Student: Which surface of the target does the binder cover?

Tutor: The target is a nucleotidyltransferase from Bacillaceae. The site spans its N-terminal loop, a nearby helix, and a second helix with the loop that follows. Every structure and outcome here is a prediction and may be mistaken.

Student: The target sequence is: MKNNSVQQPNLASSDRNDILAYLKHIIKDELKENACNVYLFGSWARNEEKRTSDIDIAIDSKNILSEKCWVEISERIEESYLPYRVDIINLSNTSEAIKEKVMKEGILWKD

The starting nanobody, numbered sequentially along its chain, is: QVQLQESGGGLVQPGGSLRLSCAASGRIFNIISMSWFRQAPGKEREFVAVADVYLDYTFYADSVQGRFTVSRDDAKNTVYLQMNSLKPEDTAVYYCAIRIRLGRGSYEDYWGQGTQVTVSS

Folding the sequences together gives this model.
């Protein structure tokens, strides 16, 4: 694939806190009317991220979020200039290993 | 259609300042973001700054953080780039871009023609 078309913004050189703050703003805005907890976890939560590391987000909602809601969050992220892949999981429908990981290292973004 | 026109480029000494403007005209609906890119001779076009219109949030490339400021005048559909403490490596053609939402997860980018910024003693 040629890399000569108009280049998407490269935010990889931006401060990690600015990247995370922007992502946090997107997610909180989309979920502002929902009663849910949102956590950052994984390598970015541990300050161990590498250039290729996905940003891992867990959502724990008391009310079932609609399929449209999950799609809209993904669309908002795709429309942004974030150059990182963002993995968003439903904490209610994940393995116990992942739940434990979020409990141990998760950083609360929204409550 | 959307058309973008940049202005404000020129020749400036190192340490100097310039203010770029980008005026958007045409059918301007559903703007996601307004941004600045630059292209130095022999290099690919690179990101400089973006203003997310919906969240009123800005991001900058690391190389310009603290020296450049993006701002908007929504009444005029205009985005600005204030460039302070300019360095020779900032020499480039600067392009304005606007990202317009077409639908869910779908967008289109419109680009200006560019304005030359030269930083030289």
């Amino acid at each position: 694939m040629k890399n000569n078309s108009v280049q998407q913004p490269n935010l990889a050189s931006s401060d990690r806190n600015d990247i995370l703050a922007y992502l946090k703003h997107i997610i909180k805005d989309e979920l502002k009317e929902n009663a849910c907890n949102v956590y950052l976890f994984g390598s970015w939560a541990r300050n161990e991220e590498k250039r290729t590391s996905d940003i891992d987000i867990a959502i724990d909602s008391k009310n079932i979020l609609s399929e449209k809601c999950w799609v809209e969050i993904s669309e908002r992220i795709e429309e942004s200039y974030l150059p990182y892949r963002v993995d968003i999981i439903n904490l209610s429908n994940t393995s116990e290993a992942i739940k434990e990981k979020v409990m141990k290292e998760g950083i609360l973004w929204k409550d | 259609q959307v058309q973008l026109q940049e202005s404000g480029g020129g020749l400036v000494q190192p340490g100097g300042s310039l203010r770029l403007s980008c005026a958007a005209s045409g059918r301007i609906f559903n703007i996601i973001s307004m941004s600045w890119f630059r292209q130095a001779p022999g290099k690919e076009r690179e990101f400089v700054a973006v203003a997310d219109v919906y969240l009123d949030y800005t991001f900058y490339a690391d190389s310009v953080q603290g020296r450049f400021t993006v701002s908007r005048d929504d009444a005029k559909n205009t985005v600005y780039l204030q460039m302070n403490s300019l360095k020779p490596e900032d020499t480039a053609v600067y392009y304005c871009a606007i990202r317009i939402r077409l639908g869910r997860g779908s967008y289109e980018d419109y680009w200006g023609q560019g304005t030359q910024v030269t930083v030289s003693s």

The first trial makes Leu55→Pro in the binder's CDR2 and Arg99→Met in CDR3. What do those residues touch?

Tutor: That is unknown, because the starting design has no reliable placement on the target. The variant is inferior by the score. It cannot be placed reliably either, so contacts offer no explanation.

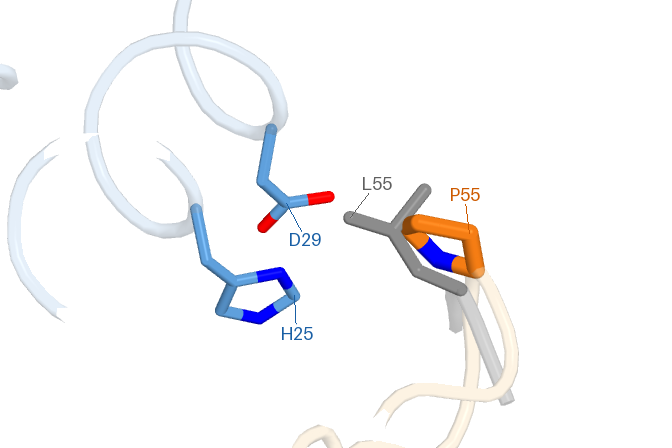
Leu55→Pro near target His25 and Asp29, with the old binder laid onto the new pose; old side chains are gray, new ones orange and target residues blue. Here and below, any dashes link polar atoms that lie close in one sampled model; the text goes by what most predictions agree on, which may be fewer bonds.

Student: What about Ser33→Leu, in CDR1 of the starting design?

Tutor: The serine likewise has no dependable contacts. The modelled interaction gets much stronger, and this variant becomes the current lead. A confident pose appears, with Leu33 against the target's Tyr81. Leucine probably gives that ring a nonpolar surface that serine is too small and polar to supply.

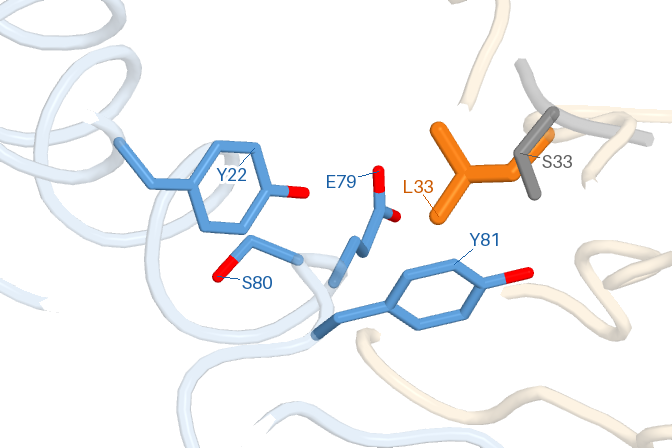
Ser33→Leu with target Tyr22, Glu79, Ser80 and Tyr81.

Student: Suppose Leu33→Ile is paired with Arg99→Tyr.

Tutor: Both old residues rest against the target's Tyr81, and Arg99 also hydrogen-bonds to the target backbone at Pro9, Glu79 and Ser80. The pair is far inferior by the score, and the pose becomes uncertain. Tyrosine is unlikely to reproduce arginine's spread of hydrogen bonds, though isoleucine's earlier branch may also fit poorly.

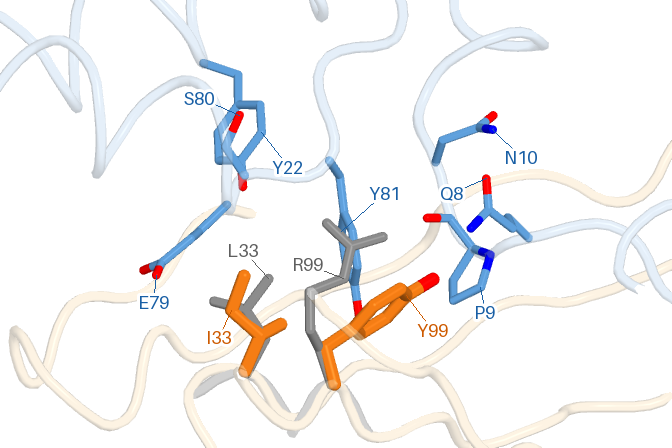
Arg99→Tyr and Leu33→Ile laid onto the earlier pose, near target Pro9, Glu79, Ser80 and Tyr81.

Student: How about Ser35→Trp in CDR1 with Tyr107→Ala in CDR3?

Tutor: Ser35 touches and hydrogen-bonds to the target's Tyr81, while Tyr107 lies against its Glu79. The modelled interaction gets much weaker, with no trustworthy pose. Tryptophan may crowd Tyr81 and alanine gives up a ring's surface, but their effects cannot be separated.

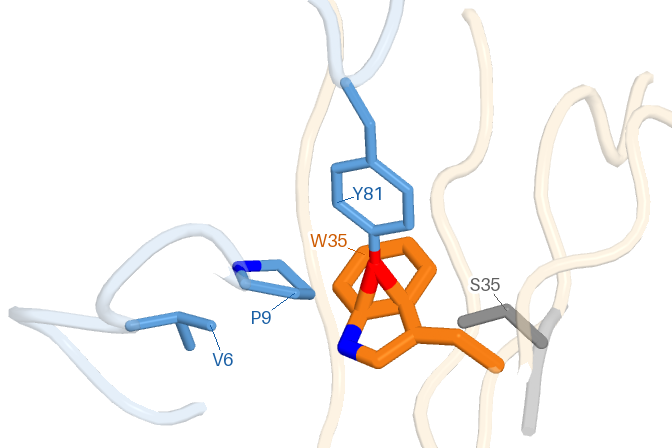
Ser35→Trp with target Val6, Pro9 and Tyr81.

Student: What happens with Ile32→Val in CDR1 and Tyr57→Phe in CDR2?

Tutor: Ile32 contacts the target's Glu79, and Tyr57 its Tyr22 and His25. This design is superior by the score and becomes the current lead, keeping both substitutions. Phe57 adds target Ile26 to those contacts, Val32 only grazes Glu79, and Arg99 loses its bond to Pro9. Removing the hydroxyl may suit the nonpolar Ile26, although this trial alone cannot assign the credit.

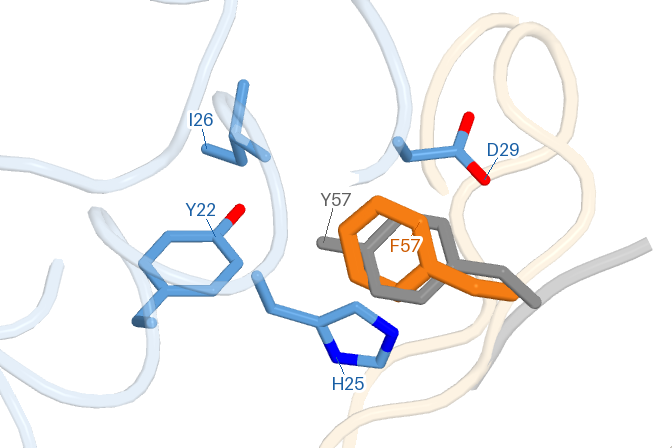
Tyr57→Phe with target Tyr22, His25, Ile26 and Asp29.

Student: And Phe57→Tyr together with Arg99→Lys?

Tutor: Phe57 covers the target's Tyr22, His25 and Ile26. Arg99 bonds to the backbone of Glu79 and Ser80 and leans on Tyr81. The modelled interaction weakens greatly, and the pose changes. Tyr57 trades Ile26 for Ala21 and hydrogen-bonds to His25. Lys99 still touches Tyr81 and forms a salt bridge with Glu79, but the backbone bonds are gone. I infer that positive charge alone may not replace arginine's flat group of hydrogen-bond donors.

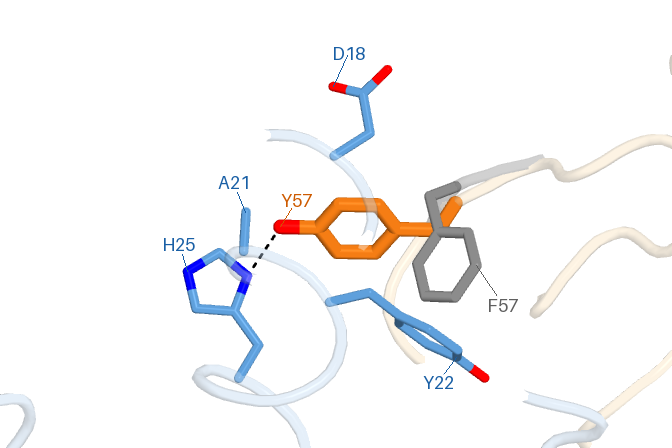
Phe57→Tyr near target Asp18, Ala21, Tyr22 and His25, with the old binder laid onto the new pose.

Student: What does Phe59→Trp do in CDR2?

Tutor: Phe59 sits on the target's Ala21 and Tyr22. By the score, tryptophan is far inferior. It contacts Asp18 and Ala21, leaving Tyr22. Binder Leu55 and Arg101 gain contacts with Asp29 and Glu79, but Glu44 loses its bond to Ser13, Phe47 leaves Tyr81, and Phe57 leaves Ile26. The larger ring seems to unsettle the fit across the interface.

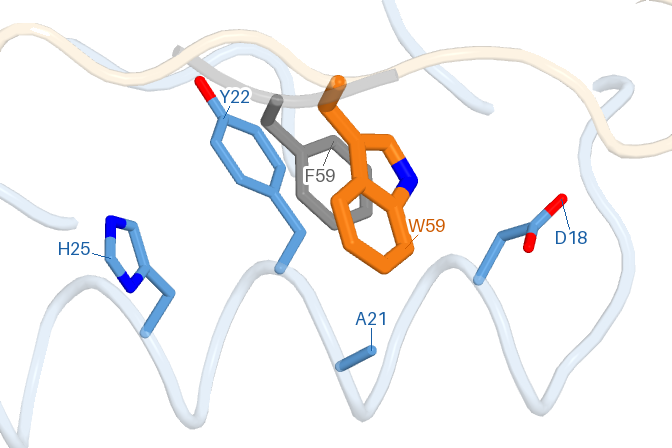
Phe59→Trp with target Asp18, Ala21, Tyr22 and His25.

Student: How does Leu33→Tyr fare alongside Tyr107→Arg?

Tutor: In the current lead, Leu33 meets the target's Ser80 and Tyr81, and Tyr107 just brushes Glu78. The modelled interaction gets weaker. Yet Tyr33 extends its contacts to Glu79, Arg107 bonds to the backbone of Glu78, and the backbone of binder Arg45 bonds to Ser13. These added contacts do not explain the decline.

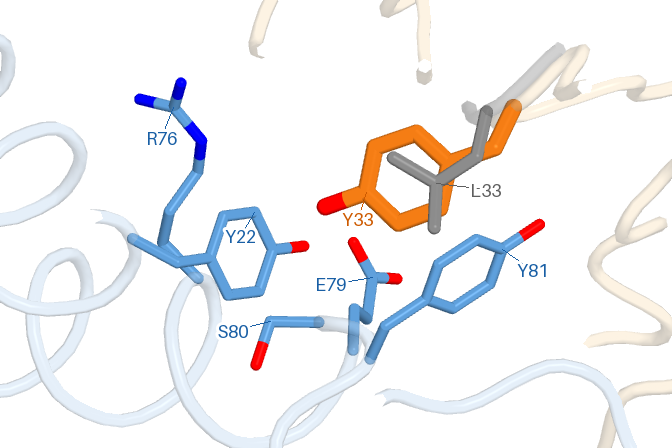
Leu33→Tyr with target Tyr22, Arg76, Glu79, Ser80 and Tyr81.

Student: What of Asp52→Glu and Leu55→Thr, both in CDR2?

Tutor: Asp52 has no consistent partner, and Leu55 lies against the target's Arg76. The result is far superior by the score, so both substitutions pass into the current lead. Glu52 forms a salt bridge with Arg76, Thr55 hardly contacts it, and binder Val50 gains contact with Tyr22. Glutamate's extra carbon plausibly brings its charge within reach, while the smaller threonine may leave room. Neither is tested alone.

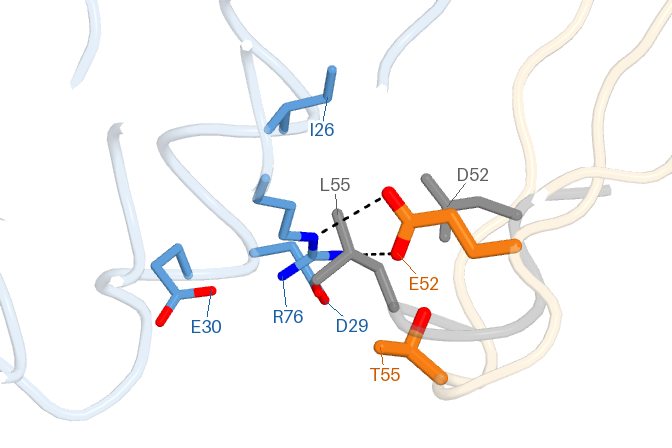
Leu55→Thr and Asp52→Glu with target Ile26, Asp29, Glu30 and Arg76.

Student: Take Phe59→Met with Arg104→Tyr in CDR3.

Tutor: Phe59 now spans the target's Ala21, Tyr22 and His25, while Arg104 skims Glu75. This pair is inferior by the score. Tyr104 stays peripheral, and Met59 touches Leu11, Asp18 and Tyr22. Binder Glu52 and Arg99 gain bonds to His25 and Pro9, but Val50 leaves Tyr22, Phe57 leaves Ile26 and Asp29, and binder Asp62 nears the similarly charged Asp18. A flexible chain may position the binder on this helix less well than a ring.

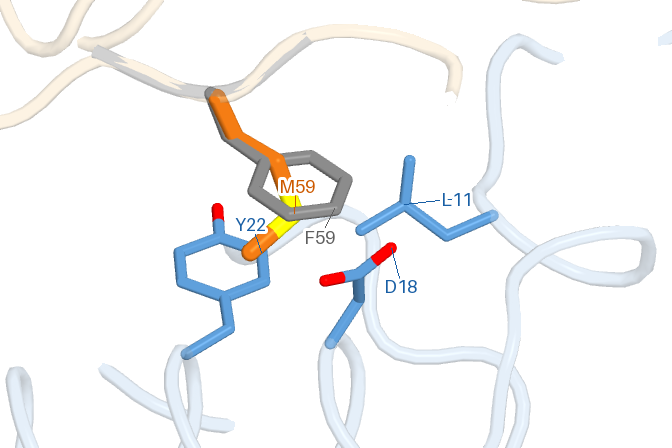
Phe59→Met near target Leu11, Asp18 and Tyr22, with the old binder laid onto the new pose.

Student: And if Phe57→Ser comes with Phe59→Ile?

Tutor: Between them, these rings cover the target's Ala21, Tyr22, His25, Ile26 and Asp29. The modelled interaction becomes much weaker, and no convincing pose remains. The smaller side chains probably leave too much of that helix face uncovered.

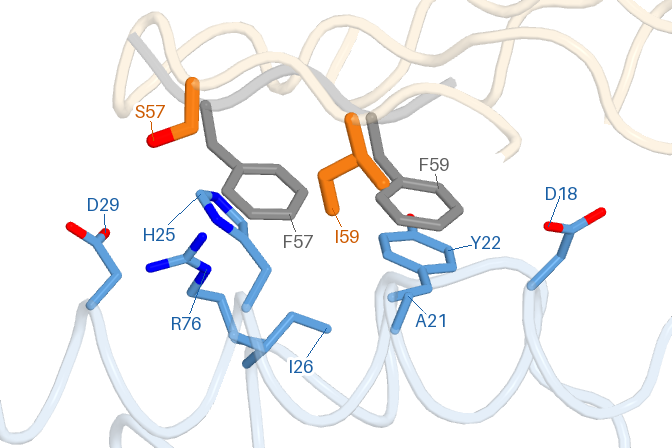
Phe57→Ser and Phe59→Ile near target Ala21, Tyr22, His25, Ile26 and Asp29.

Student: What comes of Thr55→Trp plus Arg99→Ser?

Tutor: Thr55 grazes the target's Arg76, and Arg99 holds the Glu79 and Ser80 backbone beside Tyr81. The variant is far inferior by the score and cannot be placed with confidence. Serine is probably too short to make arginine's bonds, though tryptophan's bulk could contribute.

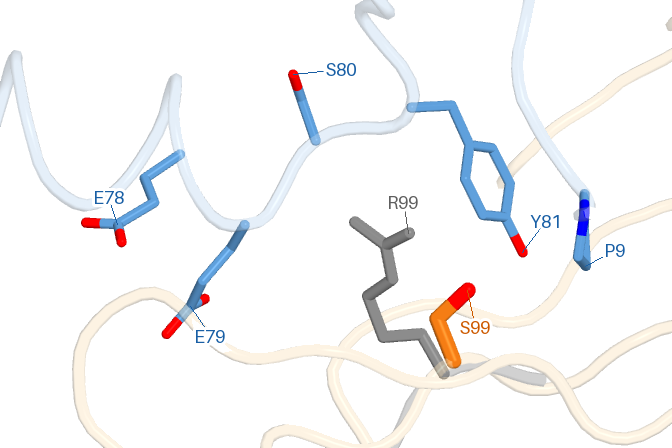
Arg99→Ser laid onto the earlier pose, near target Pro9, Glu79, Ser80 and Tyr81.

Student: How do Ser35→Ala and Tyr107→Gln compare with the current lead?

Tutor: There, Ser35 hydrogen-bonds to the target's Tyr81, and Tyr107 lies across Glu78 and Glu79. The modelled interaction is about the same, so neither substitution is kept. Ala35 still touches Tyr81, and Gln107 only brushes the glutamates. Both the serine's hydrogen bond and the tyrosine's ring appear dispensable.

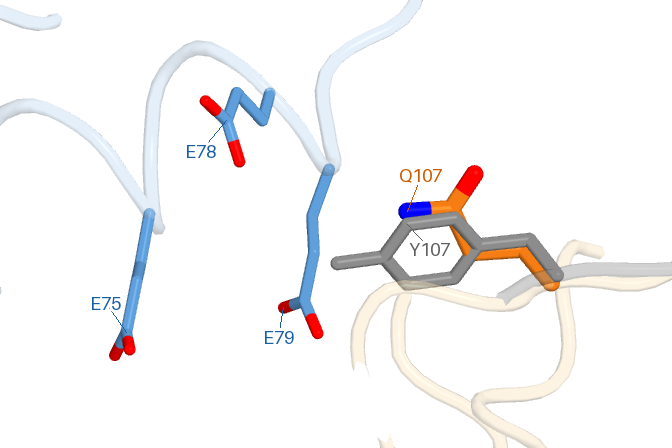
Tyr107→Gln with target Glu75, Glu78 and Glu79.

Student: What about Val32→Ile with Gly105→Ser in CDR3?

Tutor: Val32 and Gly105 make only glancing contact with the target's Glu79 and Glu78, respectively. By the score it is roughly a tie, and the current lead stays. Ile32 meets Glu79 more fully and Ser105 hydrogen-bonds to Glu78, while binder Tyr107 loses contact with Glu79. Gains and losses may cancel along this acidic edge.

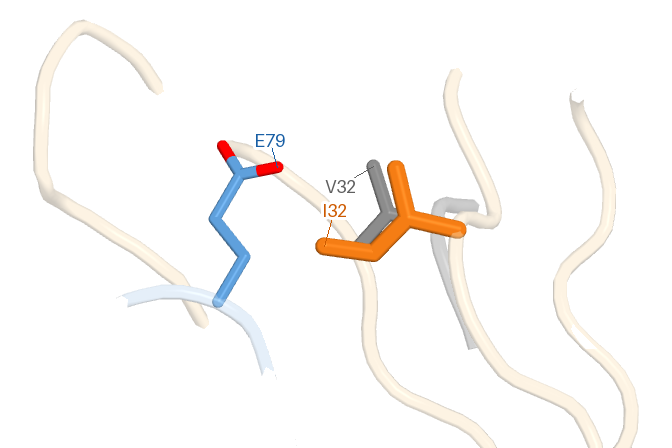
Val32→Ile with target Glu79.

Student: Suppose Thr55→Asn accompanies Ala97→Gly in CDR3.

Tutor: Thr55 is at the fringe of the target's Arg76, and Ala97 sits against Pro9. The modelled interaction weakens. Asn55 touches Arg76 just as lightly, but Gly97 leaves Pro9 and only skims Tyr81, and binder Trp111 loses its bond to the Gln7 backbone. Alanine's methyl group may help seat the target's N-terminal loop.

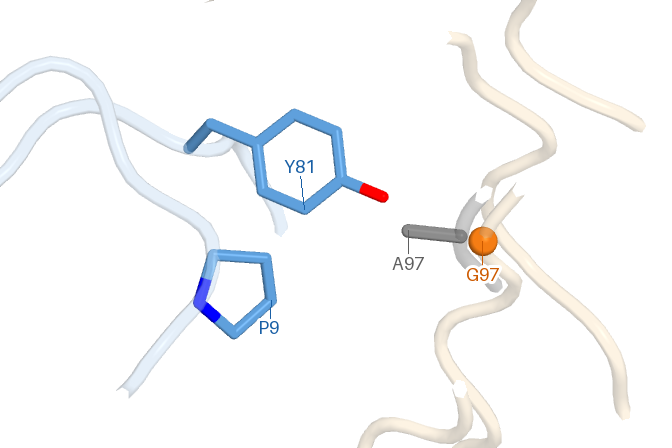
Ala97→Gly with target Pro9 and Tyr81.

Student: What is the effect of Phe57→Asp with Arg101→Gln in CDR3?

Tutor: Phe57 contacts the target's Tyr22, His25, Ile26 and Asp29, and Arg101 forms a salt bridge with Glu79. The design is inferior by the score. Asp57 hydrogen-bonds to His25 and pairs with Arg76, but sits near the negative Asp29, while Gln101 scarcely reaches Glu79. Binder Glu52 gains a bond to Tyr22, and Thr55 closes on Arg76. These gains apparently fall short of replacing the ring and the original salt bridge.

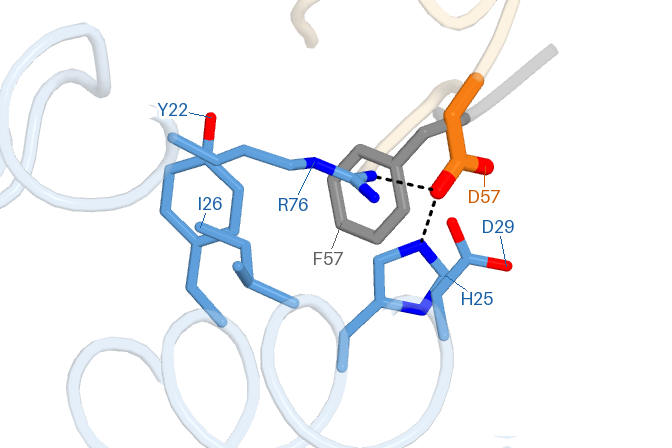
Phe57→Asp with target Tyr22, His25, Ile26, Asp29 and Arg76.

Student: And Arg104→Asn on its own?

Tutor: Arg104 has only a faint contact with the target's Glu75. The modelled interaction is essentially unchanged, and the current lead is retained. Asn104 finds no lasting partner, suggesting that this position contributes little.

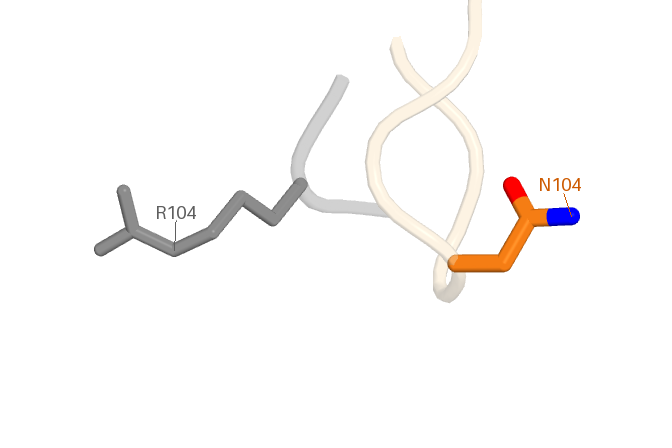
Arg104→Asn with the old binder laid onto the new pose and no target residue close enough to draw.

Student: How does Ser35→Phe do with Tyr107→Lys?

Tutor: Ser35 bonds to the target's Tyr81, and Tyr107 rests on Glu78 and Glu79. This combination is far inferior by the score. Phe35 contacts Tyr81, Lys107 bonds to the Glu78 backbone, and binder Phe37 reaches Leu11. However, Phe57 loses Ile26 and Asp29, and Ala97 loses Pro9. Since alanine is tolerated at 35 while both variants with a ring there fare badly, crowding seems likely, although position 107 changes each time.

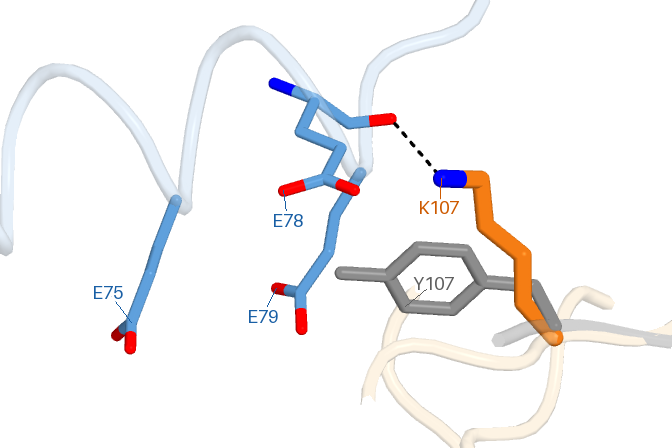
Tyr107→Lys with target Glu75, Glu78 and Glu79.

Student: What about Phe57→Asn with Arg101→Tyr?

Tutor: Phe57 covers the target helix from Tyr22 to Asp29, and Arg101 pairs with Glu79. The modelled interaction gets far weaker, leaving no dependable pose. Losing both nonpolar contact and a salt bridge is a plausible cause, with neither substitution isolated.

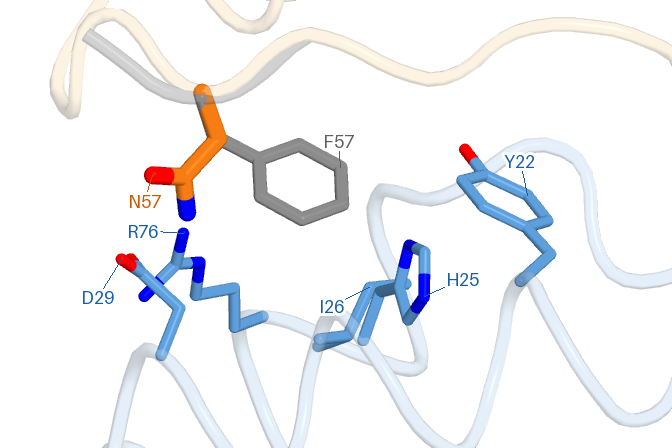
Phe57→Asn laid onto the earlier pose, near target Tyr22, His25, Ile26, Asp29 and Arg76.

Student: Which design is best overall?

Tutor: The one carrying Ile32→Val, Ser33→Leu, Asp52→Glu, Leu55→Thr and Tyr57→Phe. It is far superior to the start by the score and has a confidently predicted interface, though whether it really binds is unknown.

Its sequence is: QVQLQESGGGLVQPGGSLRLSCAASGRIFNIVLMSWFRQAPGKEREFVAVAEVYTDFTFYADSVQGRFTVSRDDAKNTVYLQMNSLKPEDTAVYYCAIRIRLGRGSYEDYWGQGTQVTVSS

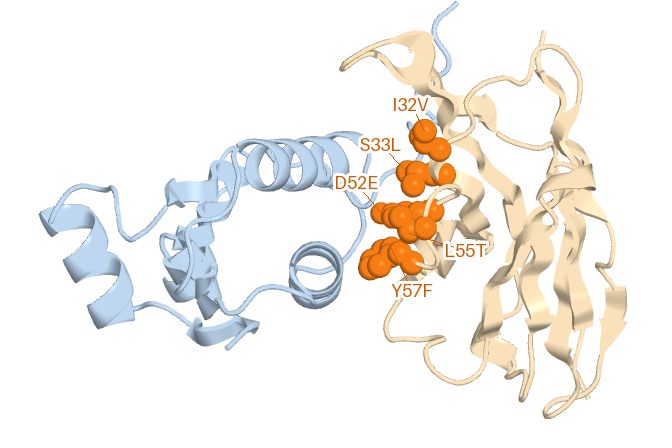
The whole final complex, with the target pale blue, the binder pale orange and side chains that differ from the start as orange spheres.

Student: So what does this target want from a binder?

Tutor: The predictions favor surrounding the target's Tyr81 with nonpolar side chains: binder Leu33, Phe37, Phe47 and Val50, with a small serine or alanine at 35. They favor arginine at 99 to bond to the backbone of target Glu79 and Ser80, and phenylalanines at 57 and 59 to cover the helix around Tyr22 and His25.

The favored charge pairs are binder Glu52 with target Arg76, and binder Arg101 with target Glu79. Binder Ala97 and Trp111 hold the N-terminal loop at Pro9 and Gln7. Binder positions 32, 104, 105 and 107 look more forgiving.

The predictions argue against bulk at 35, tryptophan at 59, small polar residues at 57, glycine at 97 and replacing either Arg99 or Arg101, though most of that evidence comes from paired substitutions. An extra hydrogen bond or salt bridge is no assurance of stronger predicted binding when it comes at the expense of these central contacts.